The surface this nanobody covers lies on a DUF7344 domain-containing protein from Natrialbaceae. It has two main parts: a helix end running into an acidic loop, and a stretch where a strand leads through a short loop into a glycine-rich helix. All structures here are modeled, so every effect on binding is a prediction, not a measurement.

Target sequence: MLLAISDPESLTAPSAEAADETSATFDLLANRRRRLVLRRLAESDAPVSVDDLVDHVVLAEDGSESRSVASVGDAVIGTRRRVRLSLHHVHLPKLAEANVVDVDSGSHAVSLGENGSGLLGRLTRIDE

Starting nanobody sequence: EVQLVESGGGLVQAGGSLRLSCVASGITFGGYAMAWYRQPPGNERDWVATISRGRTDYADSVKGRFTVSRDNAKNTLYLQMNSLEPEDTATYYCWDFKHDIWGQGTLVTVSS

The two are predicted to dock like this:
Amino acid sequence: MLLAISDPESLTAPSAEAADETSATFDLLANRRRRLVLRRLAESDAPVSVDDLVDHVVLAEDGSESRSVASVGDAVIGTRRRVRLSLHHVHLPKLAEANVVDVDSGSHAVSLGENGSGLLGRLTRIDE
Amino acid sequence: EVQLVESGGGLVQAGGSLRLSCVASGITFGGYAMAWYRQPPGNERDWVATISRGRTDYADSVKGRFTVSRDNAKNTLYLQMNSLEPEDTATYYCWDFKHDIWGQGTLVTVSS
Repeated sequence: MLLAISDPESLTAPSAEAADETSATFDLLANRRRRLVLRRLAESDAPVSVDDLVDHVVLAEDGSESRSVASVGDAVIGTRRRVRLSLHHVHLPKLAEANVVDVDSGSHAVSLGENGSGLLGRLTRIDE
Repeated sequence: EVQLVESGGGLVQAGGSLRLSCVASGITFGGYAMAWYRQPPGNERDWVATISRGRTDYADSVKGRFTVSRDNAKNTLYLQMNSLEPEDTATYYCWDFKHDIWGQGTLVTVSS
């Protein structure tokens, strides 16, 4: 008779399938670093190392070819480390939890997971 | 020059089957992602199916009826379409995620 009041979103017992898929898809694709990871994986014939994903994100966030010769090693190392920490602790776990990527525990190589192929199809709409 | 050319479209009765092909030239397929999209008359292009390294996924509207596959030795992507419905009427395009190119499309018309 009484519903749990601690969770207002469960007042309607929606189909877990339809509502979850749409909302989860938008959440996964809302972050640019996750979109960059997915695109890099889509382009590869083989699993991609985390270091290669970091390099891809760093290059894309630097805004293109503005890699000035004056960029100092300390600034580049700091930016690269922040991106690595973000991918390792936030983005790859979030993608892995959703079965969008597989992270090999031994090699730390990343590949598209069970749900990655479908998410790629939807990615083309968002980036355009 | 890199090109994708779709073929295999045509007129088919509802309940029928077609097999589409997308042949690449100027490149060699690998394990990278490729996809099929379709554009119904007067509508926007919709995702149909994606293949990456042998993993496949499908739009809900075609699951169980369509199968995407790839033969890298022939540089060809396939879409097997079974149990076709009038709502499947569209121009079908293949997409290459690595080279960022579309094919020209092949028209599928499903009559009731």

Both chains are numbered sequentially, without an antibody numbering scheme. At the start, the binder's first binding loop, CDR1, lies against target Ala42, Glu43 and Asp45. CDR2 covers target Gly113, Ser117 and Gly118, while Phe97 of CDR3 rests on target Ala42 and Leu120. The binder's framework continues along the helix to target Arg125. Each design makes replacements in the incumbent, the best binder so far, and is compared with it.

## Design 1

What does Lys98→His do in CDR3?

Result: Predicted binding is essentially unchanged. Lysine only grazes target Glu43 and Asp45, and histidine only grazes target Arg39. The binder shifts, adding contacts with target Arg39, Ile126 and Asp127 for no net benefit, so the starting sequence remains the incumbent.

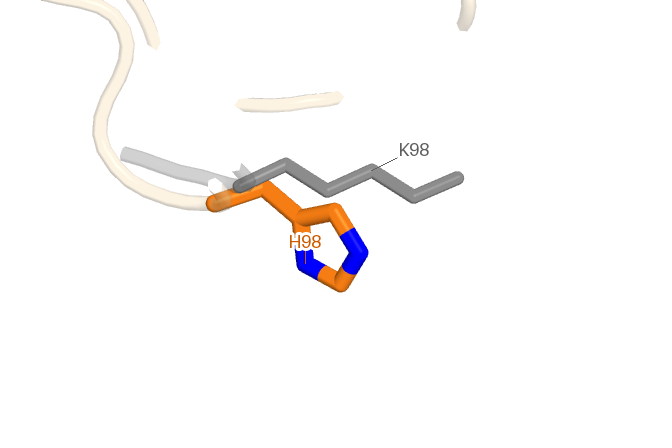
Lys98→His, with the old binder overlaid on the new pose, shows the old side chain in gray and the new in orange; target residues, blue in these close-ups, are too distant to appear. Dashes in these pictures mark polar contacts in a single prediction; the text follows the consensus of the predictions, so the two can differ.

## Design 2

How do Gly31→Asn, Arg55→Pro and Lys98→Arg, one in each CDR, work together?

Result: The trio is predicted to diminish binding sharply. In the incumbent, Gly31 hydrogen-bonds through its backbone to target Asp45, and Arg55 forms a salt bridge with target Asp102. The variant has no reliable modeled placement, so contacts cannot explain the loss.

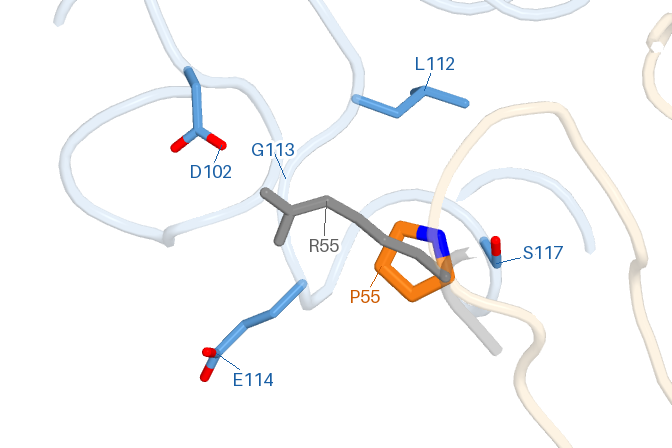
Arg55→Pro is shown with target Asp102, Gly113, Glu114 and Ser117.

## Design 3

What follows from Tyr32→Phe, Arg53→Gly and Phe97→Leu?

Result: They are predicted to diminish binding greatly. All three original residues engage the target: Tyr32 lies against Glu43, Arg53 hydrogen-bonds to the Asp45 backbone, and Phe97 covers Ala42 and Leu120. Trimming them together may remove too much support, but no dependable pose emerges to confirm this.

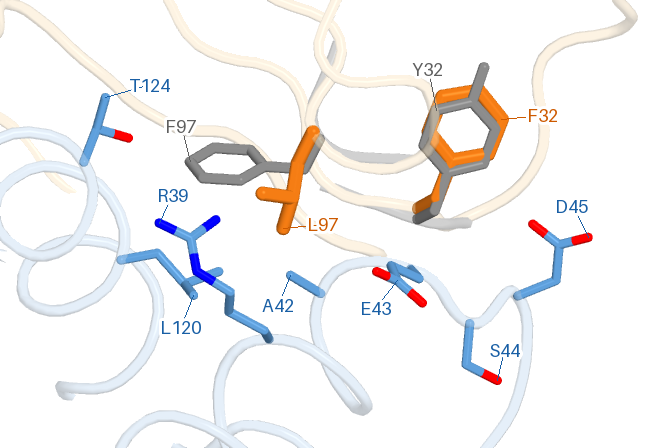
Phe97→Leu and Tyr32→Phe are overlaid on the earlier pose near target Ala42, Glu43, Asp45 and Leu120.

## Design 4

How does CDR2 respond to Thr56→Asp and Asp57→Lys?

Result: This pair is predicted to diminish binding severely. Thr56 only brushes target Ser117, but Asp57 sits against Ser117 and Gly118 and hydrogen-bonds to the Gly118 backbone. A long lysine may fit poorly so near the target's main chain, though the variant's position is too uncertain to tell.

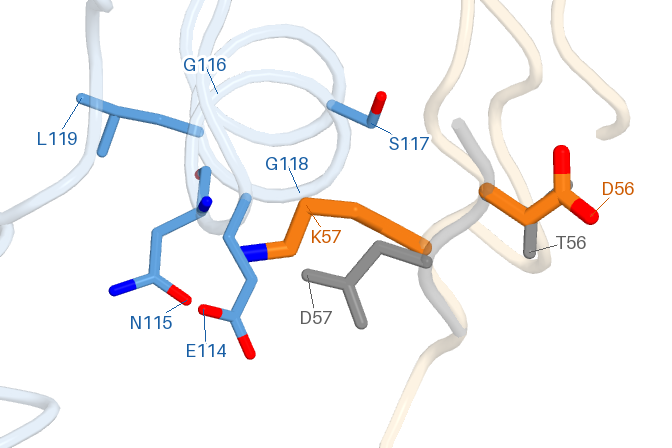
Asp57→Lys and Thr56→Asp are superposed on the earlier pose beside target Ser117 and Gly118.

## Design 5

What happens with Gly30→Leu and Gly31→Pro in CDR1, plus Trp95→Tyr in CDR3?

Result: The combination is predicted to diminish binding heavily. Leu30 finds no stable contact, and Tyr95 exchanges a light touch on target Thr124 for a hydrogen bond to Arg39. Pro31 rests against target Asp45 but loses glycine's backbone hydrogen bond to it. Proline has no backbone NH to donate, which may contribute to the loss.

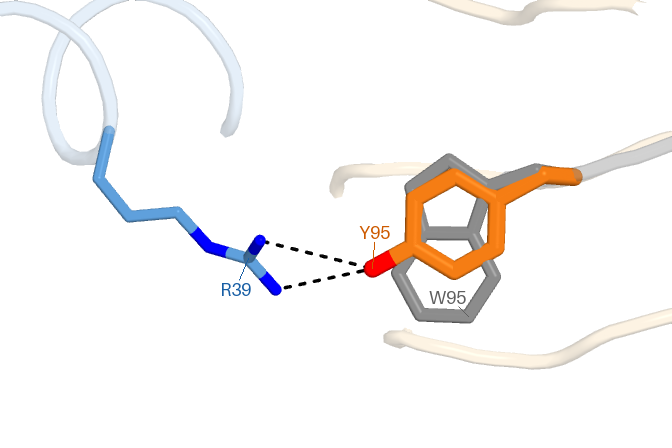
Trp95→Tyr is shown near target Arg39, with the old binder overlaid on the new pose.

## Design 6

What comes of Thr50→Lys, Thr56→Val and Phe97→Tyr?

Result: Together they are predicted to diminish binding steeply. In the incumbent, Thr50 hydrogen-bonds to the backbone of target Ser117, and Phe97 occupies a nonpolar patch. Lysine could crowd the first site and tyrosine's hydroxyl could be unwelcome at the second, but without a trustworthy pose both ideas are conjecture.

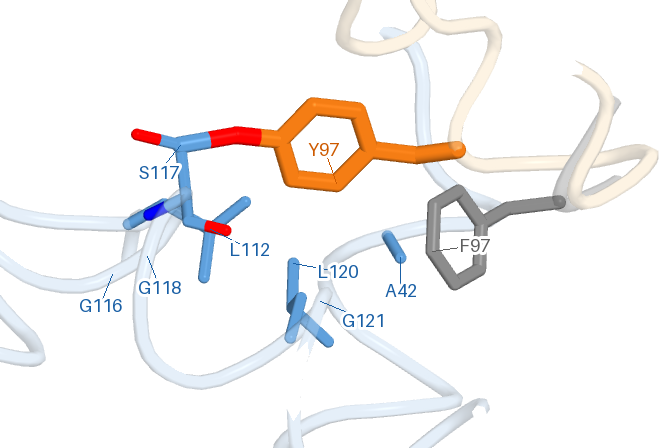
Phe97→Tyr is shown with target Ala42, Ser117, Leu120 and Gly121.

## Design 7

How do Gly31→Glu and Tyr32→Ser fare against the acidic loop?

Result: They are predicted to diminish binding by a wide margin. Both positions keep their backbone hydrogen bonds to target Asp45, and Ser32 even adds another bond to it. However, Glu31 brings negative charge against that aspartate, and the ring that lay on target Glu43 is gone. Either cost could outweigh the added contacts.

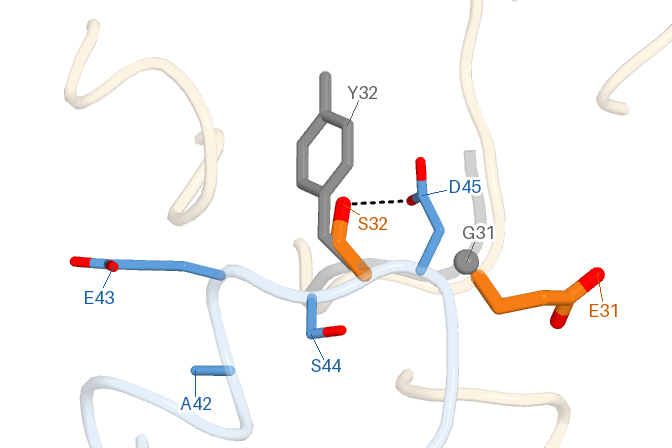
Tyr32→Ser and Gly31→Glu are shown with target Glu43, Ser44 and Asp45.

## Design 8

What is the effect of Tyr32→Glu with Arg55→Phe?

Result: These replacements are predicted to diminish binding drastically. Glu32 retains tyrosine's contacts but sets its charge close to target Asp45. Phe55 lies on target Gly113 and Glu114, giving up the salt bridge to Asp102, while binder Ser52 gains a hydrogen bond to target Ser117. Repulsion at the acidic loop is a plausible cause, though it is not isolated.

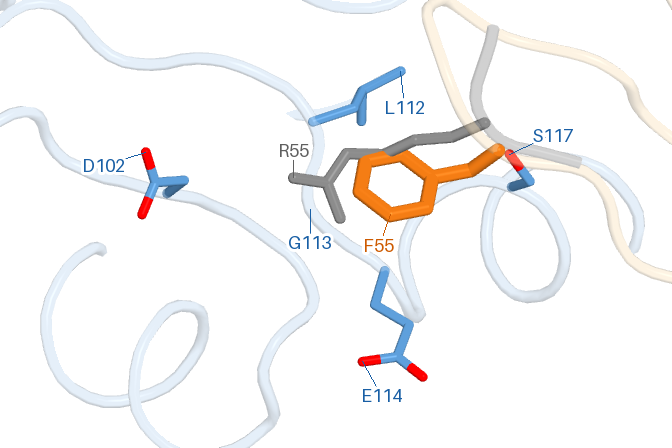
Arg55→Phe is shown with target Asp102, Gly113 and Glu114.

## Design 9

What do Gly31→Asn, Arg55→Pro and Asp57→Asn produce?

Result: This set is predicted to boost binding and becomes the incumbent. Asn31 keeps the backbone bond to target Asp45 and now also nestles against it. Pro55 loses the salt bridge but lies on target Gly113 and Glu114, with a backbone hydrogen bond to Ser117. Asn57 forms a richer hydrogen-bond network with target Ser117 and Gly118, perhaps because an amide can donate as well as accept.

Design 2 shares the first two replacements, so their effect evidently depends on what accompanies them.

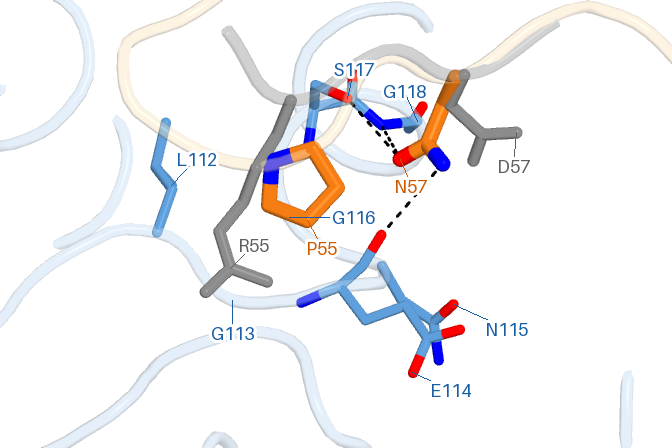
Asp57→Asn and Arg55→Pro are shown with target Gly113, Glu114, Ser117 and Gly118.

## Design 10

What about Ala33→Met together with Thr50→Asp?

Result: The two are predicted to diminish binding substantially. Ala33 sits against target Ala42, joined backbone to backbone by a hydrogen bond, so methionine may be too bulky. Aspartate would put a charge where Thr50 meets the target's Ser117 backbone. No credible pose is available to test either explanation.

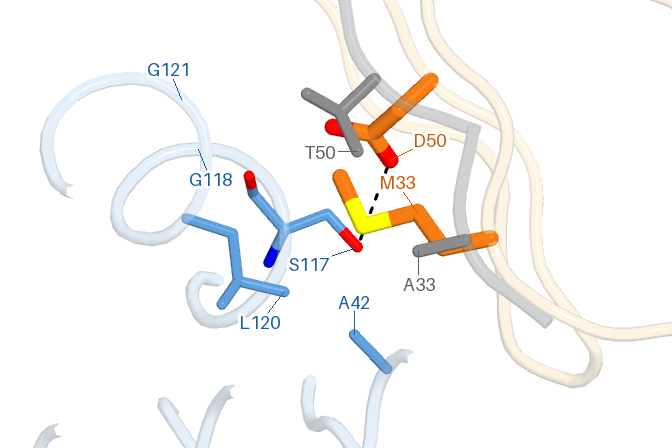
Ala33→Met and Thr50→Asp are shown with target Ala42, Ser117 and Leu120.

## Design 11

How does CDR3 take Lys98→Arg and Asp100→Glu?

Result: The pair is predicted to boost binding, and both replacements enter the incumbent. Lys98 by now lies against target Glu43 and forms a salt bridge with Asp45. Arginine keeps both interactions and adds a hydrogen bond to the Glu43 backbone, as its broad guanidinium group allows. Position 100 has no stable target contact before or after. Arg98 is thus the likelier contributor, although it is not tested alone and also appears in design 2.

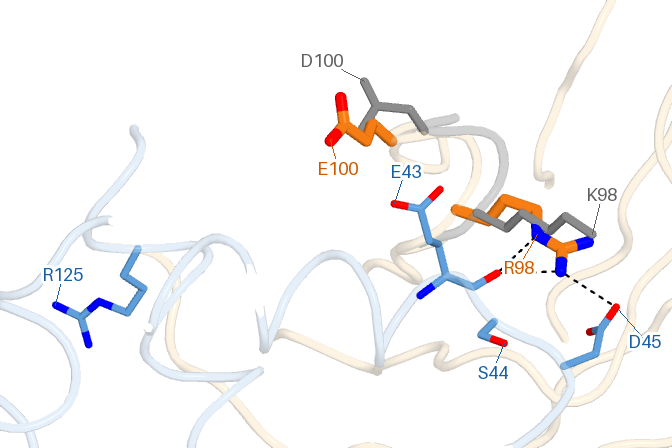
Lys98→Arg and Asp100→Glu are shown with target Glu43, Asp45 and Arg125.

## Design 12

What does Ser52→Ala do in CDR2?

Result: Modeled binding holds about level, and the incumbent stays. Serine only skims target Leu112 and Ser117, and alanine still skims Leu112. The hydroxyl seems to contribute little in this setting.

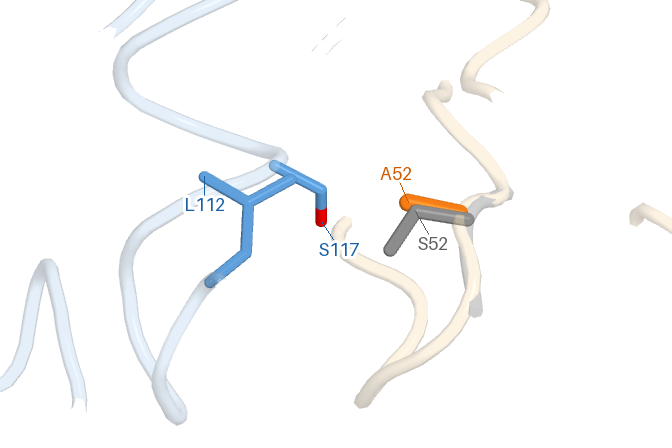
Ser52→Ala is shown with target Leu112 and Ser117.

## Design 13

What follows from Asn31→Asp, Pro55→Asp and Arg98→His?

Result: They are predicted to diminish binding strongly. In the incumbent, these positions face target acids: Asn31 meets Asp45, Pro55 meets Glu114, and Arg98 meets Glu43 and Asp45. Adding two negative charges while removing a positive one could cause repulsion, but the variant cannot be placed with confidence.

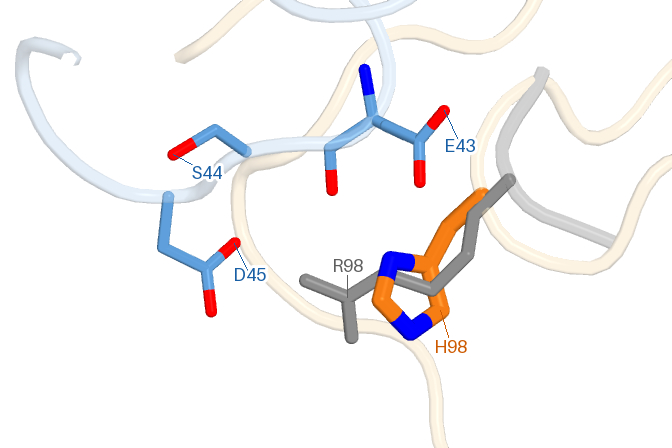
Arg98→His is shown with target Glu43, Ser44 and Asp45.

## Design 14

How do Gly54→Glu and Phe97→Leu fare?

Result: This pairing is predicted to diminish binding markedly. Gly54 has no consistent target contact, whereas Phe97 covers target Ala42 and Leu120. With no reliable pose, the cause is open. All three designs that replace Phe97 fall far behind, which hints that its ring matters, though each carries other replacements.

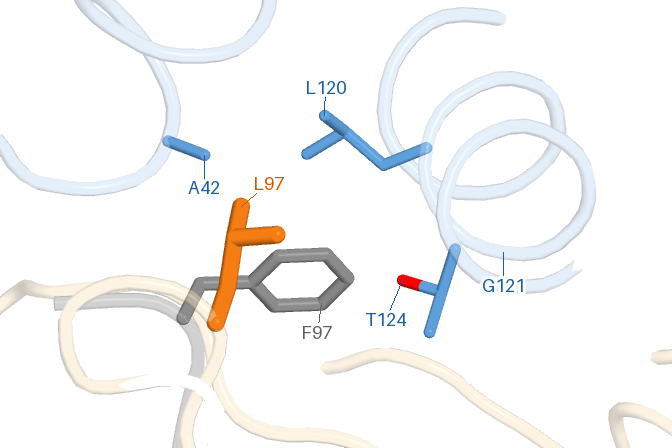
Phe97→Leu is overlaid on the earlier pose near target Ala42 and Leu120.

## Design 15

What happens when Asn31→Gly and Pro55→Arg restore two starting residues?

Result: The reversal is predicted to diminish binding. Gly31 keeps its backbone bond to target Asp45 but no longer nestles against it. Arg55 regains the salt bridge to target Asp102 yet loses the backbone bond to Ser117, and binder Asn57 loses its bonds to the Ser117 and Gly118 backbones. Asn31 and Pro55 therefore appear useful as a pair, perhaps partly by positioning Asn57.

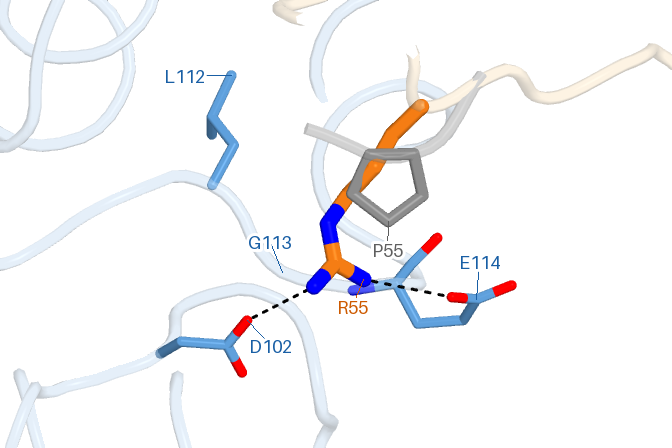
Pro55→Arg is shown with target Asp102, Gly113 and Glu114.

## Design 16

What does Pro55→His do alone?

Result: Binding is predicted to stay much the same, so proline is retained. Histidine still lies on target Gly113 and Glu114 and adds a hydrogen bond to the Leu112 backbone. That may offset the loss of two bonds to target Ser117, from binder positions 55 and 57.

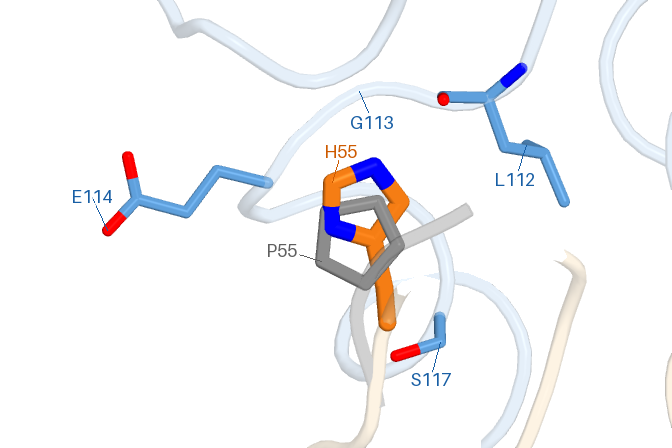
Pro55→His is shown with target Leu112, Gly113, Glu114 and Ser117.

## Design 17

What difference does the methyl group of Gly54→Ala make?

Result: This single replacement is predicted to boost binding and joins the incumbent. Where glycine had no lasting contact, alanine rests against target Leu112. Binder Ser52 gains a hydrogen bond to target Ser117, while Asn57 loses two of its bonds to that residue and Pro55 leaves target Gly113. The new nonpolar contact, perhaps with a stiffer loop, seems to outweigh these losses.

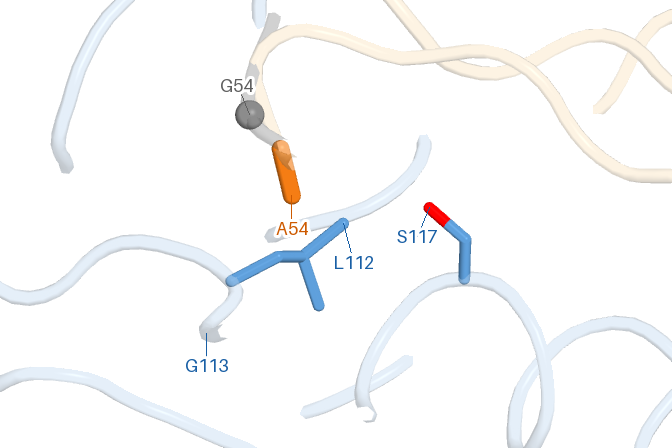
Gly54→Ala is shown with target Leu112, Gly113 and Ser117.

## Design 18

How do Gly30→Pro, Ala54→Ser and Asn57→Asp combine?

Result: The three are predicted to diminish binding, and none is kept. Pro30 settles against target Asp45, and Ser54 stays on target Leu112 while adding hydrogen bonds to Gly113 and Ser117. Asp57, however, loses asparagine's bonds to the backbones of target Glu114, Ser117 and Gly118. That loss is the most visible cost, since a carboxylate cannot donate hydrogen bonds.

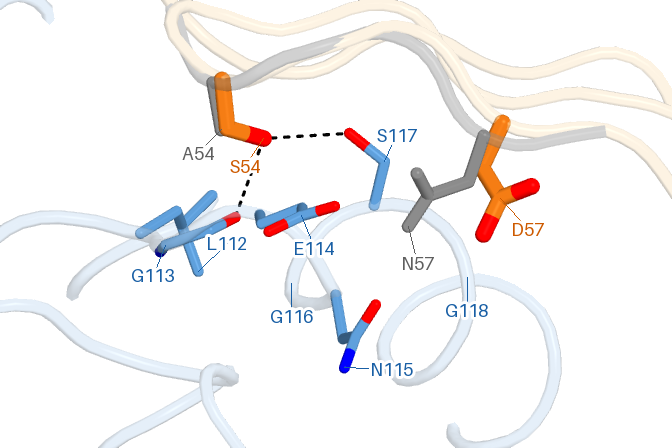
Asn57→Asp and Ala54→Ser are shown with target Leu112, Glu114, Ser117 and Gly118.

## What the target wants

The best binder is design 17, carrying Gly31→Asn, Gly54→Ala, Arg55→Pro, Asp57→Asn, Lys98→Arg and Asp100→Glu. Its interface is modeled with confidence, and it is predicted to bind far better than the starting nanobody.

Final sequence: EVQLVESGGGLVQAGGSLRLSCVASGITFGNYAMAWYRQPPGNERDWVATISRAPTNYADSVKGRFTVSRDNAKNTLYLQMNSLEPEDTATYYCWDFRHEIWGQGTLVTVSS

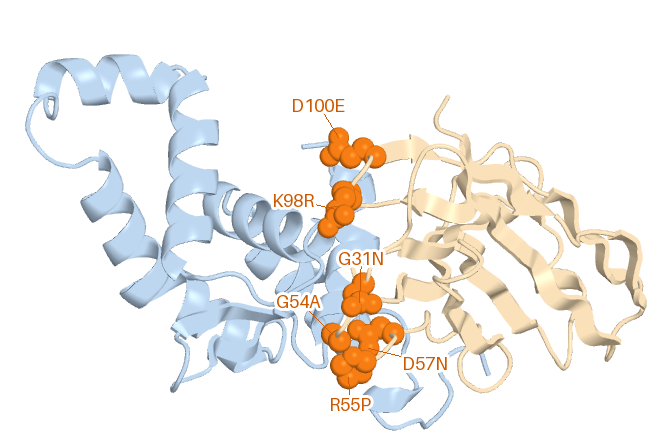
The whole final complex shows the target in pale blue and the binder in pale orange, with side chains that differ from the start as orange spheres.

At the target's Ala42–Asp45 stretch, the predictions favor a binder with backbone hydrogen bonds from positions 31–33, neutral Asn31, aromatic Tyr32, small Ala33, and positive Arg53 and Arg98. Phe97 supplies a nonpolar ring over target Ala42 and Leu120.

Along target Leu112–Gly118, they favor compact, uncharged binder residues: Thr50 and Asn57 to bond with the target's backbone, Ala54 against Leu112, and proline or histidine at 55. The salt bridge to target Asp102 appears dispensable. Binder framework residues Tyr37, Trp47 and Glu44, never varied here, continue the interface along the helix to target Arg125.

The predictions argue against acids at binder positions 31 and 32, proline at 31, charges at 50 or 57, and replacing Phe97. These cautions come from combined replacements, so they are less certain than the predicted gain from Ala54 alone.